The target is a two-component system response regulator from Bacteroidota, possibly just one domain of it.

Target sequence: MNERKKVLIVEDTKMLRMSLEVILQETYEVAGAADGNEALEILRSFTPDIILLDLMLPYPLDGFSLLRLFKSSPTTNRVPVIIISGMSGDDKIIQGLELGANDFMVKPIKSKELLLKIRNLTGIVQINEENAKQKRLLSTRGSSNGNSKDFFEDSFEAIVEKLNEDELNTIPAIAKKMSVSVSTLERMIKAKYKMTPKQYITEIKLMKAEVLLRQGNTSVKQVSFQSGFNSVAYFCHCFKKKYGKPPKAYAANFVGK

Starting binder sequence: MSKRIAREIKRLLRELARRGGEDNEFIQLLESIFDFAMESGNERLMKRLLKLLIVFAEEIRRQ

This is the structural model for those sequences.
Amino acid sequence: MNERKKVLIVEDTKMLRMSLEVILQETYEVAGAADGNEALEILRSFTPDIILLDLMLPYPLDGFSLLRLFKSSPTTNRVPVIIISGMSGDDKIIQGLELGANDFMVKPIKSKELLLKIRNLTGIVQINEENAKQKRLLSTRGSSNGNSKDFFEDSFEAIVEKLNEDELNTIPAIAKKMSVSVSTLERMIKAKYKMTPKQYITEIKLMKAEVLLRQGNTSVKQVSFQSGFNSVAYFCHCFKKKYGKPPKAYAANFVGK
Amino acid sequence: MSKRIAREIKRLLRELARRGGEDNEFIQLLESIFDFAMESGNERLMKRLLKLLIVFAEEIRRQ
């Protein structure tokens, strides 16, 4: 029963590919591909638990096109993908994460970080598959985005829209539901919304609080709790900062308390 | 853990770093593999790394 997890490496630089194989073969069953066509051929008989994908692959099937194929195909769309980039440019990393990559690494690759990322992502996917077998599948689909051009934005907005009092709305919990690393979630929120993840979640909580105050005579303590704050004092501080008035003073503008 | 293997790996890494200036990224990966193997006491990984470095050194010498 102790079958080894399987890693597919897609990397055109021979020496880099061989080096990755050396470290990973200690723990994993590893297959290496030099380009997209070789990767697709390997996938006919090798079912990876995770894919390491260099974005800079040679023509004709570049890394972005290959990532799109992986995330569109029923046989590979649930396989986590770590993208690897040699460039300092955030836009290529962001583009890969938008296409559904689950984590990223910037060269030079560090062995300990790589092994940790692989272990974490293969553990997350295994848990999610087990939950789907035992309970209802998460019915959250991206909004109306059938083109799959921005898997991250679709997934994130869908999850955030369904935040309620019964669900954890912390950054690690959201990352887990999206099957991405926390660092990926943080990078993408900053890229898409120009905020830290904490700032973004706080903004959503404050908007919920504002709606609750408009709807009636809810105590400041109850509004704070129902909006997901752990501290009434912190809630009041954040609310005043965003809306210019403390919650109680804000609520006084509406009839019926 | 064999001090001889570790010493030879260090020698080959220095040789590759001296010659391979443009591929600093893969040298840093190789160094991280060495560091990981040393930290974990993984003799098997040390031997694999040595074999890999010998191959890389031979390949660079052909150029």

All structures and binding changes described here were computed, and none was measured experimentally.

## Trial 1: F26T, Q28M, F36E, R48S

With the binder mutations F26T, Q28M, F36E and R48S, predicted affinity fell, so the starting design remained the baseline. Thr26 kept the target's Met15 and added Leu16, while Met28 lay against its Pro108 as glutamine had. However, Glu36 gave up phenylalanine's packing on the target's Ile23 and Leu115, and Ser48 lost arginine's salt bridge to its Glu26. Charge probably suits that hydrophobic patch poorly, though no mutation was isolated.

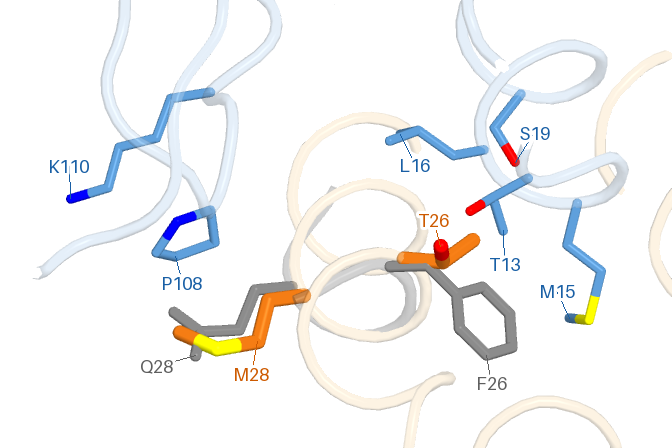
F26T and Q28M near the target's Met15, Leu16 and Pro108, with old side chains gray, new ones orange and target residues blue. In every panel, a dashed line is a polar contact in that particular model; only those that persist from model to model count as bonds in the text.

## Trial 2: R48G

R48G alone lowered predicted affinity. The binder's third helix lost a salt bridge to the target's Glu26, and glycine only grazed its Val22. The missing charge pair, glycine's tendency to loosen helices, or both could be responsible.

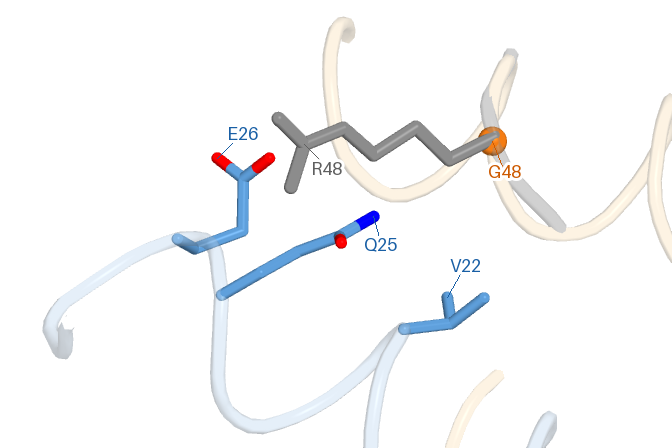
R48G beside the target's Val22 and Glu26.

## Trial 3: I33L, E39I, R44Y, F56Y

Predicted affinity fell sharply with I33L, E39I, R44Y and F56Y. The complex could not be modelled reliably, leaving the new contacts unknown. In the baseline, Ile33 packed against the target's Ser19 and Ile23, and Phe56 against its Met15 and Met18, whereas the other two positions were marginal.

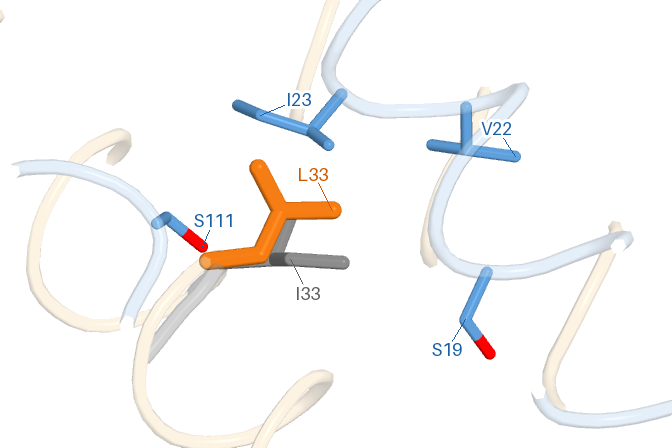
I33L, laid onto the baseline's pose, near the target's Ser19, Ile23 and Ser111.

## Trial 4: F26T, F36Y, R48S

F26T, F36Y and R48S together raised predicted affinity greatly and became the baseline. Tyr36, on the second helix, kept the target's Ile23 and Leu115 and added Ser111 and Lys112. Its ring plausibly suits the hydrophobic pair, and its hydroxyl the polar rim. Thr26 again reached the target's Leu16, and Ser48 again lacked the salt bridge. This variant differed from trial 1 only in having Tyr36 and Gln28, so one or both accounted for the gap between them.

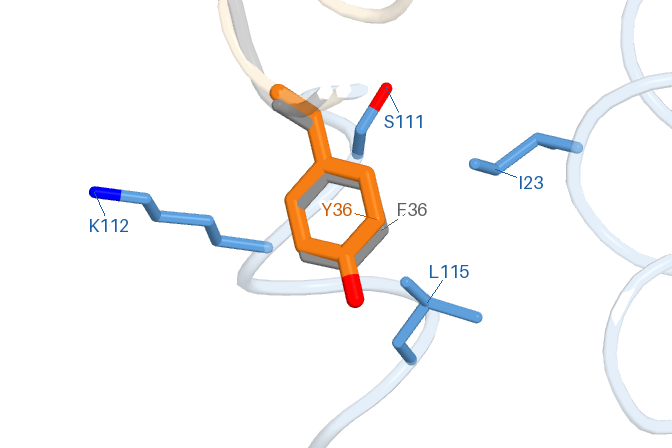
F36Y among the target's Ile23, Ser111, Lys112 and Leu115.

## Trial 5: S48N

S48N left predicted affinity essentially unchanged and was not kept. Asparagine, like serine, only brushed the target's Val22 and Glu26, so exchanging these small polar residues apparently mattered little.

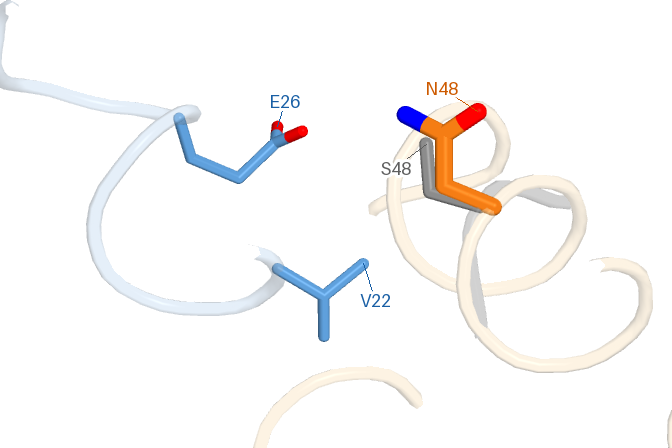
S48N near the target's Val22 and Glu26.

## Trial 6: T26K

After T26K, predicted affinity fell. The binder's Lys26 still touched the target's Met15 but traded Leu16 for Thr13. A long, charged side chain may fit this largely hydrophobic spot less well than compact threonine.

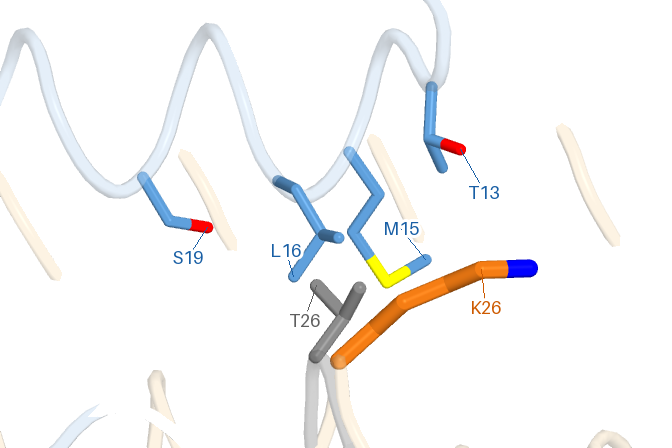
T26K beside the target's Thr13, Met15 and Leu16.

## Trial 7: E25D

Predicted affinity rose with E25D, which joined the baseline. The shorter acid, early in the second helix, stayed against the target's Lys107 and released Pro108. Meanwhile, the binder's Leu29 gained the target's Leu16, and its Ile60 gained the target's Met15. Shortening the side chain may have let the binder settle more snugly.

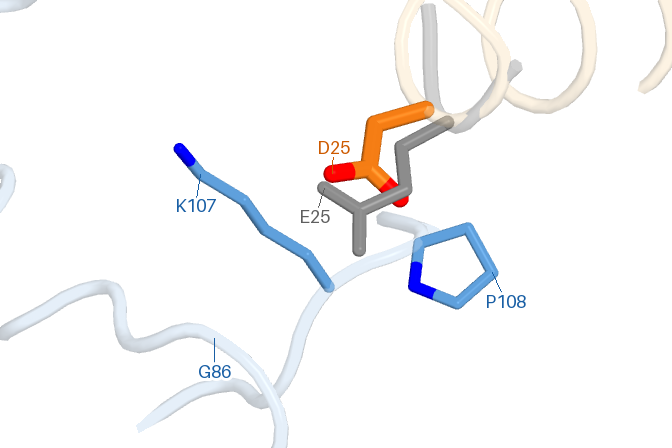
E25D near the target's Lys107 and Pro108.

## Trial 8: A6V

A6V made no appreciable difference to predicted affinity and was dropped. Neither alanine nor valine at this first-helix position touched the target consistently.

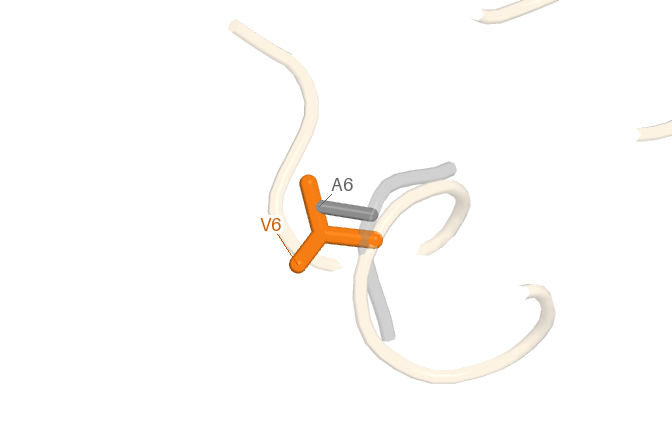
A6V, with no target residue close enough to be drawn.

## Trial 9: D25G, I33V, N42L, E59K

Combining D25G, I33V, N42L and E59K brought a steep fall in predicted affinity. Gly25 lost the target's Lys107, and Val33 held its Ile23 but not Ser19. Leu42 could not form asparagine's hydrogen bond to the target's Glu26. Lys59 replaced a salt bridge to the target's Lys14 with a probably repulsive pairing of positive charges. Any of these could have contributed.

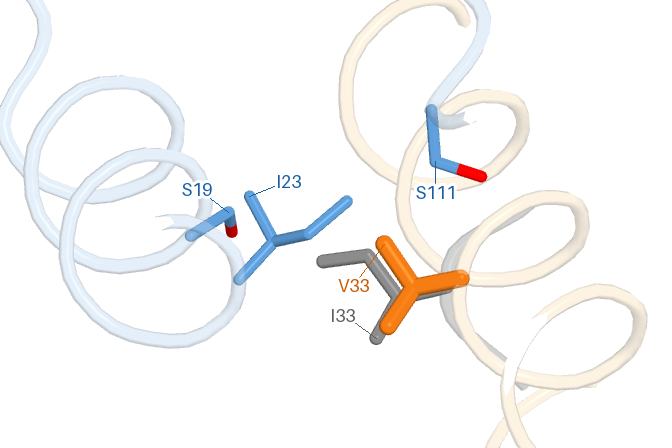
I33V near the target's Ser19, Ile23 and Ser111.

## Trial 10: R19Y

Predicted affinity held steady with R19Y, and the baseline stood. This first-helix position had no lasting target contact before or after, which probably explains why such different side chains performed alike.

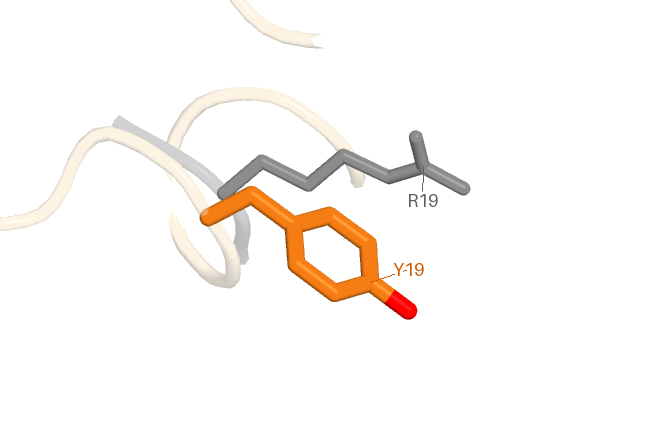
R19Y, with no target residue near enough to show.

## Trial 11: D25P, L29I, L30Y, S32A

D25P, L29I, L30Y and S32A cut predicted affinity severely, and no dependable binding pose emerged. The binder's Leu29 had nestled among the target's Leu16, Ser19, Leu20 and Ile109, with Leu30 also resting on that serine. Alanine lacks the hydroxyl with which Ser32 hydrogen-bonded to the target's Ser111, and proline may have strained the helix. The individual effects could not be separated.

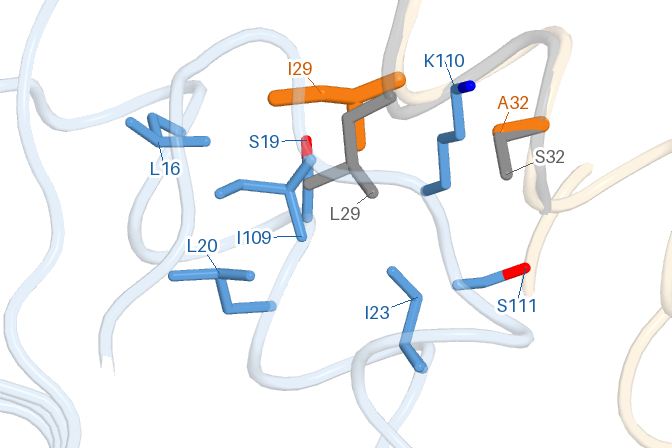
L29I and S32A near the target's Leu16, Leu20, Ile109 and Ser111.

## Trial 12: L29A, I33Y, R44N, E59Y

A large fall in predicted affinity followed L29A, I33Y, R44N and E59Y. The placement of the binder was uncertain, so only the old contacts offer clues. The set shrank one central hydrophobic residue, enlarged another, and removed the charges with which Arg44 and Glu59 had paired with the target's Glu26 and Lys14, respectively.

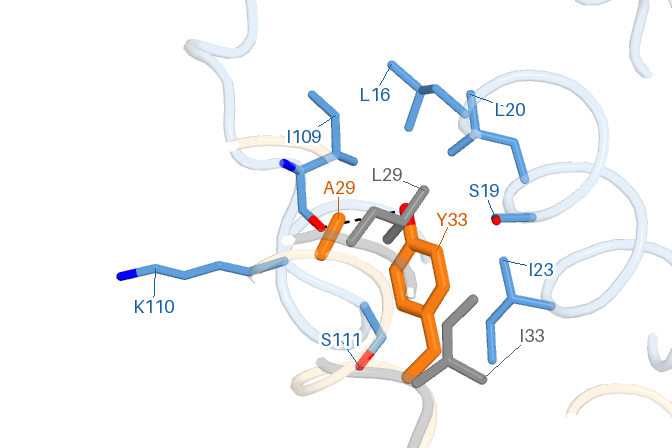
I33Y and L29A near the target's Leu16, Ser19, Leu20 and Ile23.

## Trial 13: L29V, L30Y, I33A, N42H

With L29V, L30Y, I33A and N42H, predicted affinity dropped steeply, again without a trustworthy pose. Smaller residues at binder positions 29 and 33 may have left gaps over the target's Leu20 and Ile23. Tyr30 might also have crowded its Ser19, or His42 disturbed the hydrogen bond to its Glu26.

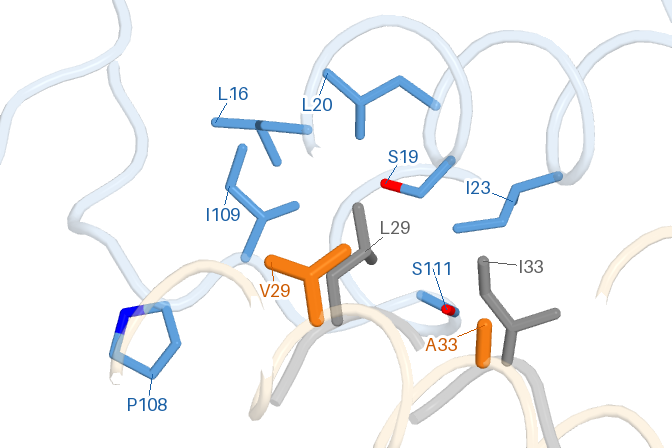
L29V and I33A near the target's Ser19, Leu20, Ile23 and Ile109.

## Trial 14: S2D, I5V, G20L, N42S

S2D, I5V, G20L and N42S raised predicted affinity, and all were carried into the baseline. Ser42, in a binder loop, preserved asparagine's hydrogen bond to the target's Glu26. The binder's new Leu20 only skimmed the target's Met15, and positions 2 and 5 stayed clear of the interface. These contacts do not explain the gain.

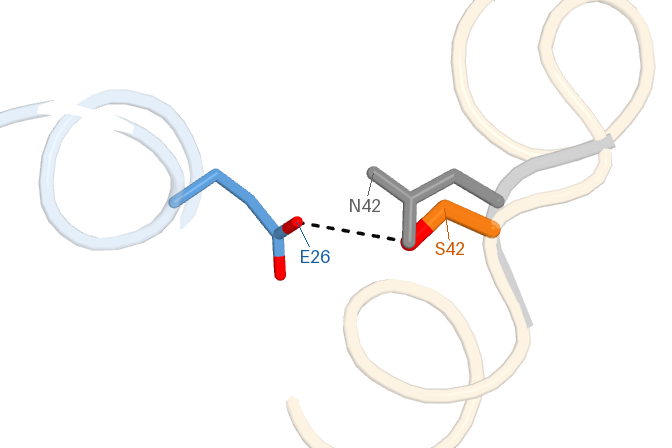
N42S beside the target's Glu26.

## Trial 15: I33L

I33L by itself sent predicted affinity sharply down. Leucine kept the packing on the target's Ile23 and the backbone hydrogen bond to its Ser111, but exchanged Ser19 for Val22. Since the two side chains are isomers, shape is the likely cause. This mutation may also have contributed to the fall in trial 3.

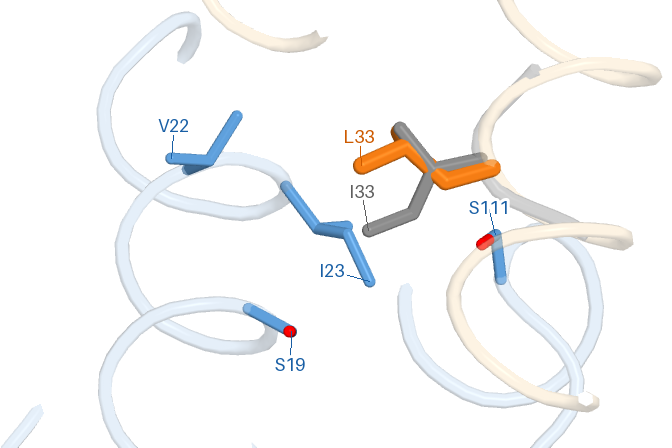
I33L among the target's Ser19, Val22, Ile23 and Ser111.

## What the target wants

The best design came from trial 14, with predicted affinity far above the start. It carried S2D, I5V, G20L, E25D, F26T, F36Y, N42S and R48S.

Final binder sequence: MDKRVAREIKRLLRELARRLGEDNDTIQLLESIFDYAMESGSERLMKSLLKLLIVFAEEIRRQ

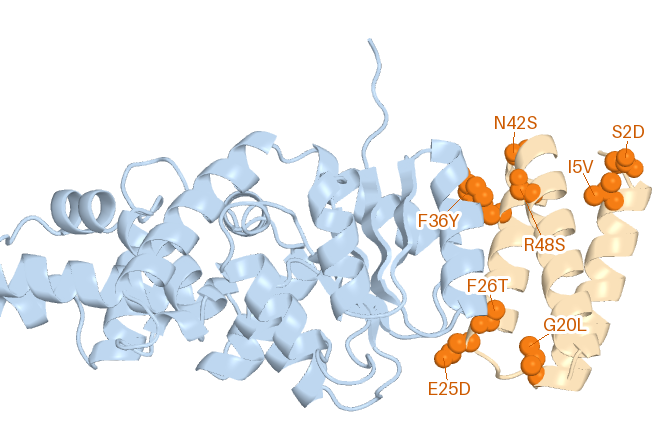
The final complex, with the target pale blue, the binder pale orange and side chains that differ from the start as orange spheres.

The predictions favor a hydrophobic core on the binder's second helix: Leu29 against the target's Leu16, Leu20 and Ile109, Ile33 against its Ser19 and Ile23, and aromatic Tyr36 against its Ile23 and Leu115. From the third helix, Leu45, Leu52 and Phe56 covered the target's Met15, Met18 and Val22, though none was tested alone.

Around that core, the predictions favor short side chains, with Asp25 by the target's Lys107 and Thr26 by its Leu16. The final model also had hydrogen bonds from Ser32 to the target's Ser111 and from Ser42 to its Glu26. Binder residues Glu39, Arg44 and Glu59 formed salt bridges with the target's Lys112, Glu26 and Lys14, respectively.

Single mutations argue against leucine at binder position 33, lysine at 26 and glycine in place of Arg48. Grouped mutations suggest, less firmly, avoiding smaller residues at 29 or 33, an acid at 36 and a positive charge at 59.